Client: The target is a MazG nucleotide pyrophosphohydrolase family protein from Eubacteriales: MDDFSINEMHEMQRALQEKYKDIWEGISPEVGKNKLLWMIGEIGEVIDIIKKHGGETACKDAELREQLVEELADVLMYYNDVLLCYGISAEELKQSYAHKFEKNMERW
The starting nanobody, numbered sequentially along its chain, is: EVQLVESGGGLVQAGGSLGLSCSASGLFVSINTMGWYRQAPGKQREFVARIKSNGTIKYADTVKGRFTISRDNAKNTVYLQMNSLKPEDTAVYYCSSVPPYRDPYWGQGTLVTVSS

Predicted structure:
Amino acid sequence: MDDFSINEMHEMQRALQEKYKDIWEGISPEVGKNKLLWMIGEIGEVIDIIKKHGGETACKDAELREQLVEELADVLMYYNDVLLCYGISAEELKQSYAHKFEKNMERW
Amino acid sequence: EVQLVESGGGLVQAGGSLGLSCSASGLFVSINTMGWYRQAPGKQREFVARIKSNGTIKYADTVKGRFTISRDNAKNTVYLQMNSLKPEDTAVYYCSSVPPYRDPYWGQGTLVTVSS
């Protein structure tokens, strides 16, 4: 199974946003903070699963694992929406991420 | 935890007016698309009105010109002013919030009965 790229995820997010434009807030710098707040709320859902059942059980129980992965996918959907809202490209993110990785490998 | 609590339902004569409110907790009305839906006995829940965070409003054709959706961000509350009520407006009215990618949040509903 192939991995999928940030560009592919952005294509998916754009398609979803177009389909539901009458309901959803859209993609713009003005909406960026909304996406961040929704992402934090979704991270809270992930935390609740782990707090209630324990990390080992969340990993091993098939039903809880499916739920955990679903919630993490939602976090990633909001994260990619934030990138789109502020016009941050996959290449910009890649360069910053790789640079940060190299810096941290030397820092400690 | 998200909670939406409707209030203001009751019995009203045809041609009359009624104001509904929806108090929200666990989410900010100011950043969410908020909406009103209604369900008459034996029928499917149907769209009535919604207001997006940027203030864009949409109404169902059946209520346009008679109903007004609004919000008070400071009170974290959404309103539905219903004027020129008709018997066919009789339904349980639900407040909703529809974040992207997730199932909608729903309130418990408030009953509106319009007598002829």

Consultant: Every structure and outcome here is a computed view of the interface, with nothing measured in a lab.

Client: The first mutant combines Asn54Leu in CDR2 with Arg102Ile in CDR3. Asn54 only grazes target Glu25, while Arg102 forms salt bridges with target Glu42 and Glu45. Is it a poorer predicted binder?

Consultant: No, a better one, and it becomes the baseline. Leu54 rests against target Glu25 and Val31, with a backbone hydrogen bond to Glu25. Ile102 lies against target Glu42 and Asp74. The added packing may outweigh the lost salt bridges, though neither replacement can be credited alone.

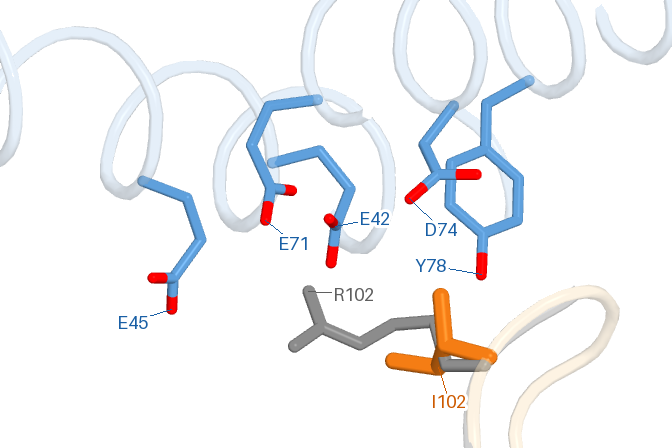
Arg102Ile, with the old side chain gray, the new one orange, and target residues including Glu42, Glu45 and Asp74 blue. Only one of the repeated predictions is pictured each time, with dashes for its possible hydrogen bonds; only those that persist from model to model count as bonds in the text.

Client: Ile31 in CDR1 touches target Asn34, Leu37 and Trp38, and Arg50 in CDR2 meets target Ile23 and the Asp22 backbone. Do Ile31Tyr and Arg50Tyr undermine predicted binding?

Consultant: No, the mutant keeps pace, so the baseline stays. Tyr31 trades target Trp38 for Lys33, and Tyr50 preserves the arginine's contacts, suggesting that they need no positive charge.

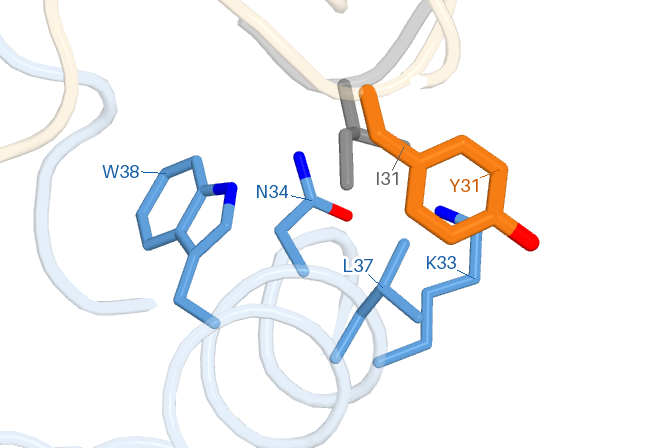
Ile31Tyr beside target Lys33, Asn34, Leu37 and Trp38.

Client: Ile102 sits against target Glu42 and Asp74. What happens with Ile102Val?

Consultant: Predicted binding stays put, and isoleucine remains. The shorter valine touches only target Asp74, so the Glu42 contact seems dispensable.

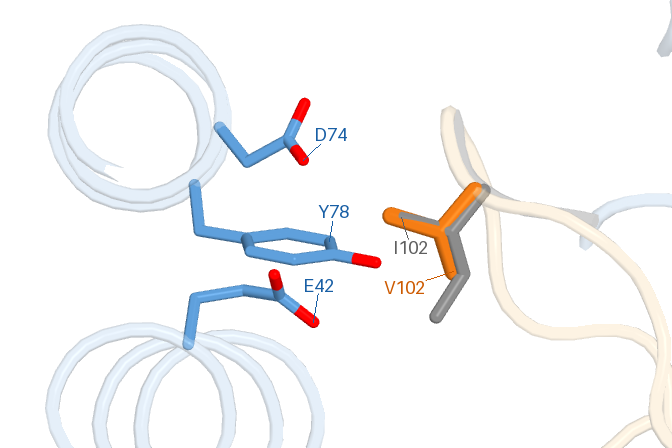
Ile102Val near target Glu42, Asp74 and Tyr78.

Client: In CDR3, Val98 touches target Ile23 and Asp103 has no lasting contact. Are Val98Ala and Asp103Pro predicted to strengthen or weaken binding?

Consultant: To strengthen it, and both join the baseline. Ala98 only brushes target Ile23 and Trp24, Pro103 makes no stable contact, and binder Tyr101 gains packing against target Gln13. These contacts explain little; the loop may simply adopt a more suitable shape.

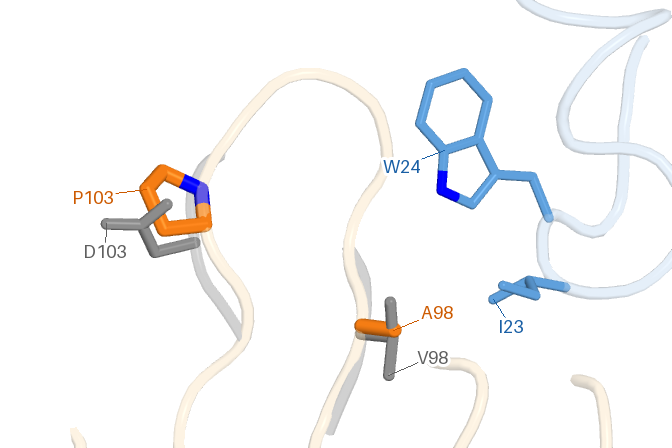
Val98Ala and Asp103Pro, with target Ile23 and Trp24.

Client: Which way does predicted binding move with Ile102Arg and Pro103Glu? Ile102 touches target Glu42 and Asp74, while Pro103 holds nothing.

Consultant: Downward, so neither is kept. Arg102 recovers its salt bridges to target Glu42 and Glu45, and Glu103 finds no partner. Exposed salt bridges often earn little against competing water, and losing the proline may also loosen the loop.

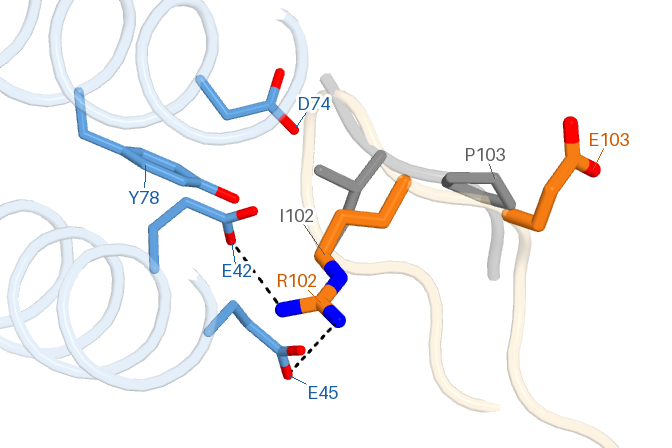
Ile102Arg and Pro103Glu, with target Glu42, Glu45 and Asp74.

Client: Does predicted binding survive Ile31Asp and Ile102Ser intact? These isoleucines cover target Asn34, Leu37 and Trp38, and target Glu42 and Asp74, respectively.

Consultant: No, it weakens sharply, and the baseline stands. Asp31 touches only target Asn34, and Ser102 has no steady partner. Small polar side chains probably cannot replace the nonpolar packing.

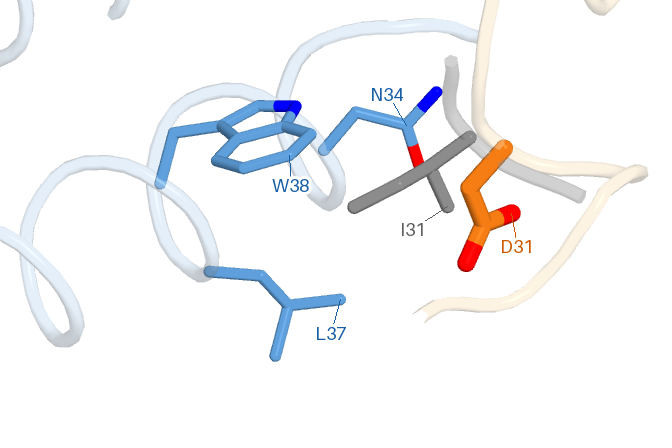
Ile31Asp beside target Asn34, Leu37 and Trp38.

Client: Ser53 in CDR2 hydrogen-bonds to target Glu25. Tyr101 nestles among target Leu16, Trp24, Met77 and Tyr78, hydrogen-bonding to Gln13, Gln17 and Asp81. Is the mutant with Ser53Arg and Tyr101Phe a poorer predicted binder?

Consultant: Yes, far poorer, and it is dropped. No reliable binding arrangement emerges. Phenylalanine lacks tyrosine's hydroxyl and arginine is much bulkier than serine, so either could be responsible.

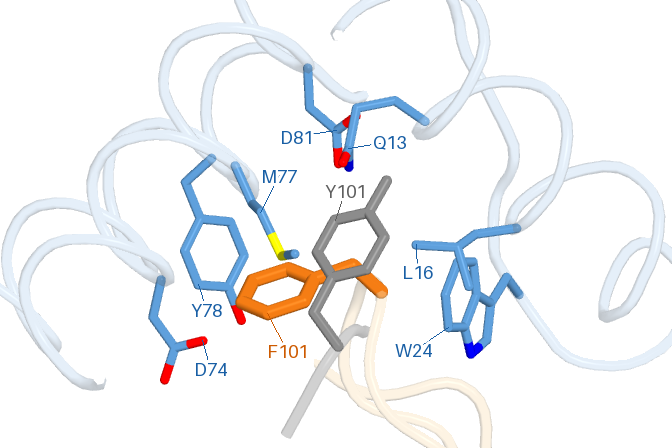
Tyr101Phe among target Gln13, Leu16, Trp24, Met77, Tyr78 and Asp81.

Client: Pro100 in CDR3 lies against target Trp24, Trp38 and Tyr78, and Ile102 against target Glu42 and Asp74. Do Pro100Leu and Ile102Met undermine the baseline?

Consultant: Yes, predicted binding suffers badly, so both are discarded. Leu100 loses target Trp38, Met102 settles on nothing, and binder Tyr101 packs less fully. Proline's compact, rigid ring may suit this aromatic cluster better, though Met102 could share the blame.

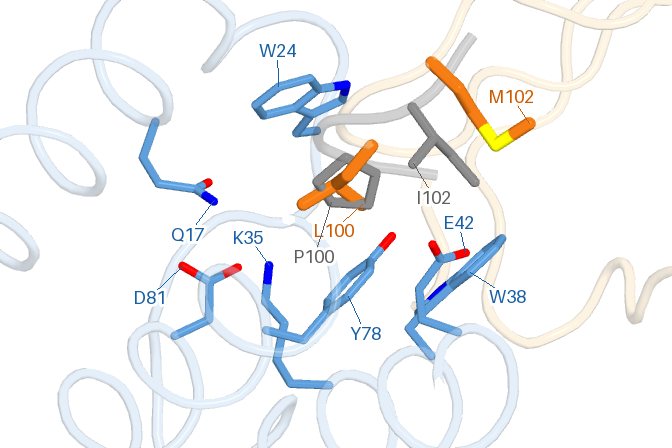
Pro100Leu and Ile102Met, with target Trp24, Trp38, Glu42 and Tyr78.

Client: What happens with Ser53Asp and Tyr101Arg? The serine bonds to target Glu25, and the tyrosine fills the pocket around target Trp24, Met77 and Asp81.

Consultant: Predicted binding decreases steeply, and the baseline holds. Arg101 forms a salt bridge with target Asp81, but loses Met77 and approaches positive Lys35. Asp53 gains a hydrogen bond to target Asn34 but sits near negative Glu25. Repulsion and poorer pocket filling plausibly outweigh the gains.

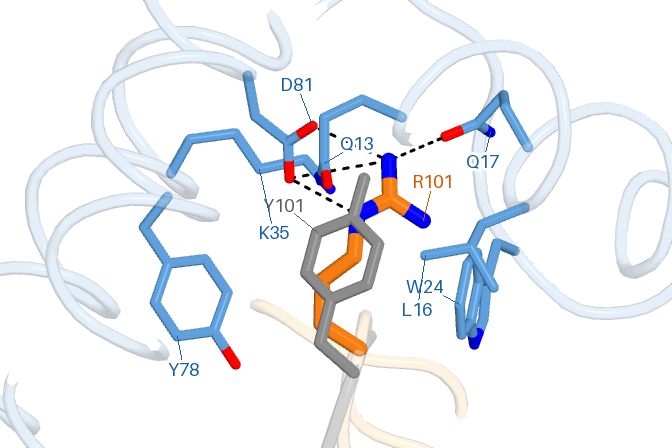
Tyr101Arg among target Leu16, Gln17, Trp24, Lys35, Tyr78 and Asp81.

Client: Pro99 in CDR3 rests on target Trp38. Is Pro99Asp predicted to strengthen or weaken binding?

Consultant: To weaken it greatly, so it is not kept. Asp99 still touches target Trp38, while binder Pro100 and Tyr101 shed some contacts. A negative charge probably sits poorly near the target's acidic patch around Glu42.

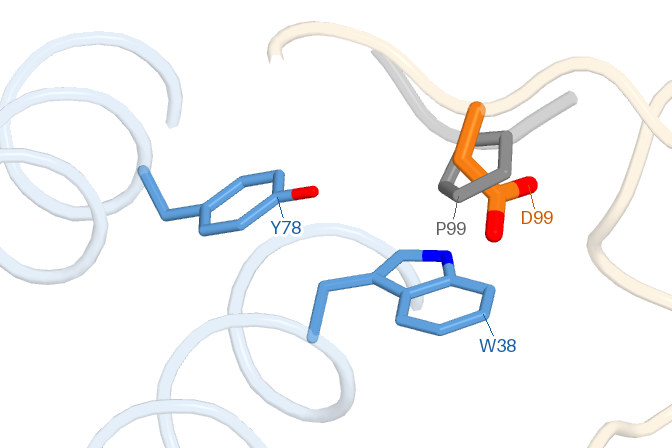
Pro99Asp beside target Trp38 and Tyr78.

Client: Which direction does predicted binding take with Pro100Ile and Tyr101Arg? Both original residues press on target Trp24 and Tyr78.

Consultant: Far downward, leaving the baseline unchanged. The nanobody cannot be placed with confidence. Removing both rings may destroy the loop's fit against the target's aromatic side chains.

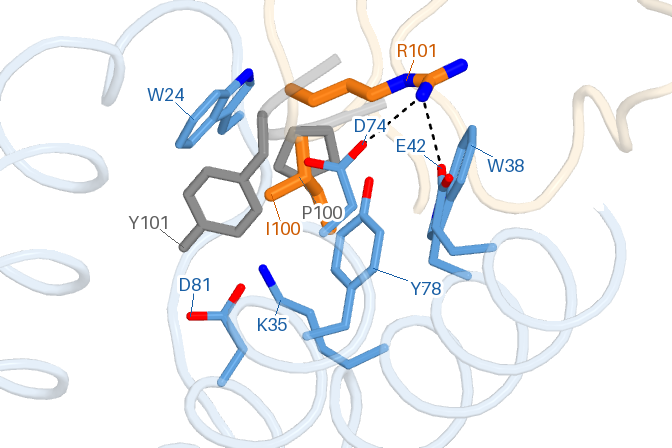
Pro100Ile and Tyr101Arg, with target Trp24, Trp38, Tyr78 and Asp81.

Client: Arg50 contacts target Asp22 and Ile23, and Pro100 contacts target Trp24, Trp38 and Tyr78. Does predicted binding survive Arg50Lys and Pro100Phe?

Consultant: No, it weakens severely, with no trustworthy arrangement, and the mutant is set aside. Since position 50 accepted tyrosine earlier, the bulky Phe100 is the likelier cause, though it is not tested alone.

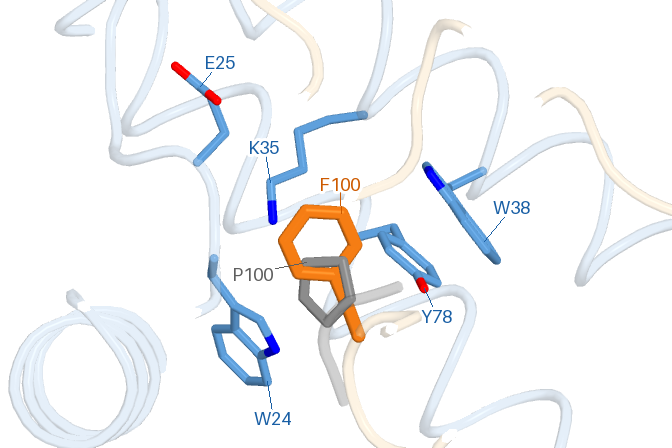
Pro100Phe among target Trp24, Lys35, Trp38 and Tyr78.

Client: Ile31 covers target Asn34, Leu37 and Trp38, and Tyr101 hydrogen-bonds to target Gln13, Gln17 and Asp81. Do Ile31Leu and Tyr101Trp make a poorer predicted binder?

Consultant: Yes, so the baseline stays. Leu31 reaches only target Asn34. Trp101 preserves the pocket packing and the bond to target Asp81, but loses the glutamine hydrogen bonds. Side-chain shape seems to matter even among similar residues.

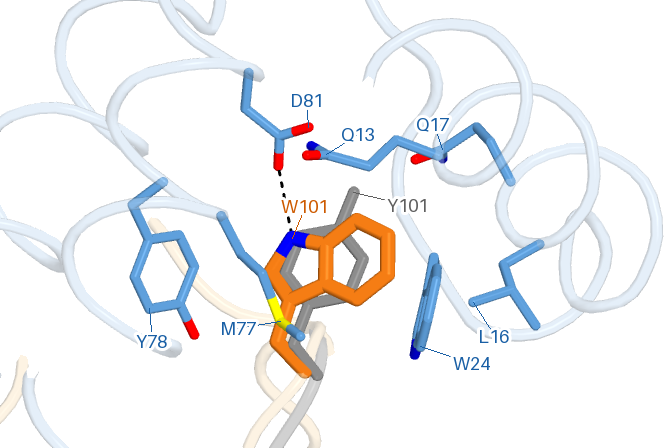
Tyr101Trp among target Gln13, Gln17, Trp24, Met77, Tyr78 and Asp81.

Client: Thr33 in CDR1 touches target Ile23 and bonds to its backbone, while Tyr101 occupies its pocket. Do Thr33Glu and Tyr101Ser undermine predicted binding?

Consultant: Yes, drastically, and neither goes forward. The computed placement is too uncertain to read contacts from. Serine would leave the pocket mostly empty, and glutamate would add negative charge near target Glu25.

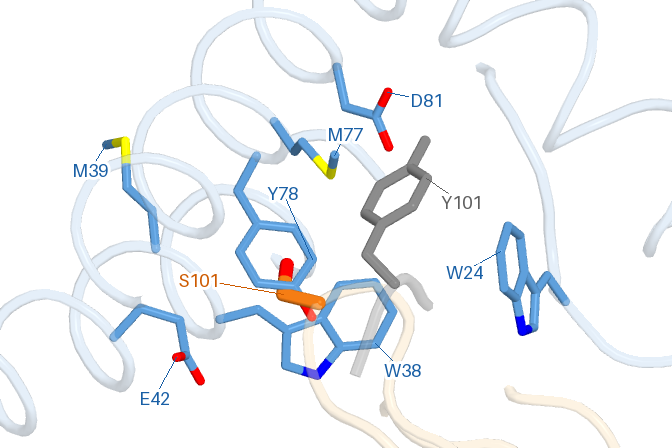
Tyr101Ser, overlaid on the baseline's pose, with target Trp24, Met77, Tyr78 and Asp81.

Client: Pro100 and Tyr101 share target Trp24 and Tyr78 as partners. What happens with Pro100Leu and Tyr101Trp?

Consultant: Predicted binding drops heavily, with no convincing complex, so the baseline remains. Each replacement allowed a defined placement in an earlier mutant; enlarging both neighbors together may overcrowd the site.

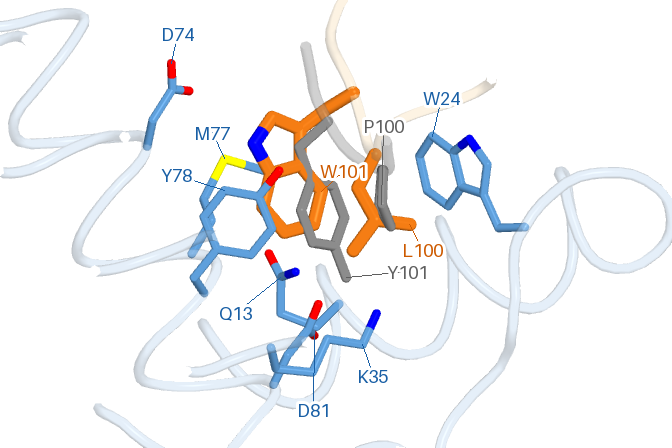
Pro100Leu and Tyr101Trp, with target Trp24, Met77, Tyr78 and Asp81.

Client: Ile31 lies on target Asn34, Leu37 and Trp38, and Thr33 bonds to the target's Ile23 backbone. Are Ile31Met and Thr33Phe predicted to strengthen or weaken binding?

Consultant: To weaken it greatly, and both are left out. Met31 shifts to target Lys33 and Leu37. Phe33 meets target Trp24, Glu25 and Trp38 but loses the hydrogen bond. Binder Leu54, Tyr101 and Ile102 also lose packing, suggesting that the added bulk displaces the nanobody.

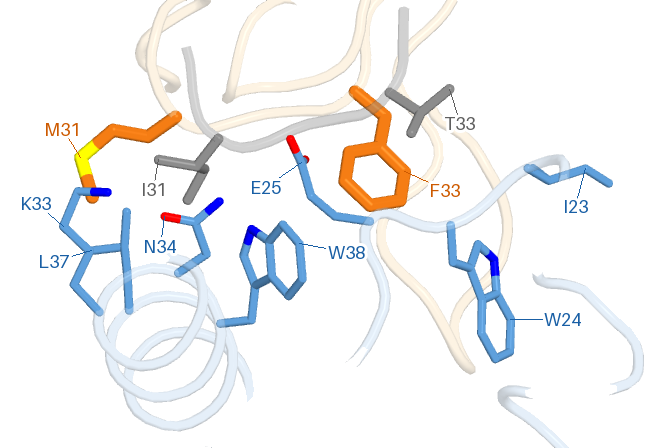
Ile31Met and Thr33Phe, with target Ile23, Trp24, Glu25, Lys33, Leu37 and Trp38.

Client: Pro99 touches target Trp38. Which way does predicted binding move with Pro99Arg?

Consultant: Upward, making this the baseline. Arg99 keeps target Trp38 and adds a salt bridge to Glu42 and a hydrogen bond to Tyr78. These apparently outweigh some contacts lost by binder Pro100, Tyr101 and Ile102. Given the opposite result with aspartate, a long, positive side chain seems to suit this spot.

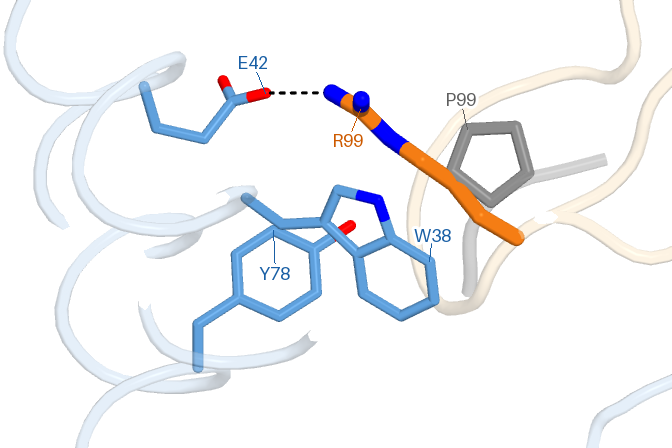
Pro99Arg beside target Trp38, Glu42 and Tyr78.

Client: Which design is best overall?

Consultant: That last mutant, carrying Asn54Leu, Val98Ala, Pro99Arg, Arg102Ile and Asp103Pro. It has a confidently modelled interface and is predicted to bind far better than the start.
Its sequence is: EVQLVESGGGLVQAGGSLGLSCSASGLFVSINTMGWYRQAPGKQREFVARIKSLGTIKYADTVKGRFTISRDNAKNTVYLQMNSLKPEDTAVYYCSSARPYIPPYWGQGTLVTVSS

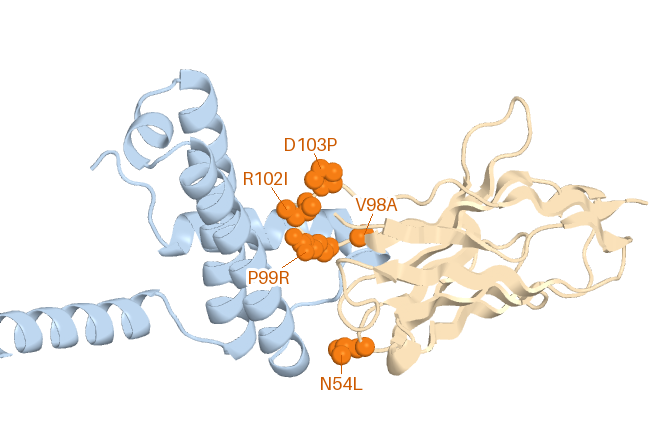
The final complex, with the target pale blue, the binder pale orange, and side chains that differ from the start as orange spheres.

Client: What does this target want from a binder?

Consultant: The predictions favor a CDR3 fitted around target Trp24, Trp38 and Tyr78. That means arginine at binder position 99 to reach target Glu42, compact proline at 100, and tyrosine at 101 to fill the pocket and bond to target Gln13 and Asp81. They also favor isoleucine or valine at 102, and Ala98 with Pro103 as a pair.

Elsewhere on the binder, they favor isoleucine at 31 against target Leu37 and Trp38, with tyrosine apparently tolerated, and small polar residues at 33 and 53 to bond with target Ile23 and Glu25. Arg50, Lys52 and Leu54 grip the target stretch from Lys21 to Val31, and Lys58 pairs with target Asp22.

They disfavor aspartate at binder position 99, and probably acidic residues at 31, 33 and 53, bulk at 33 or 100, and any replacement of Tyr101. Apart from Asp99, those warnings come from paired replacements, so individual blame is uncertain. A salt bridge alone promises little here: the favored Arg99 combines its charge with packing and a hydrogen bond.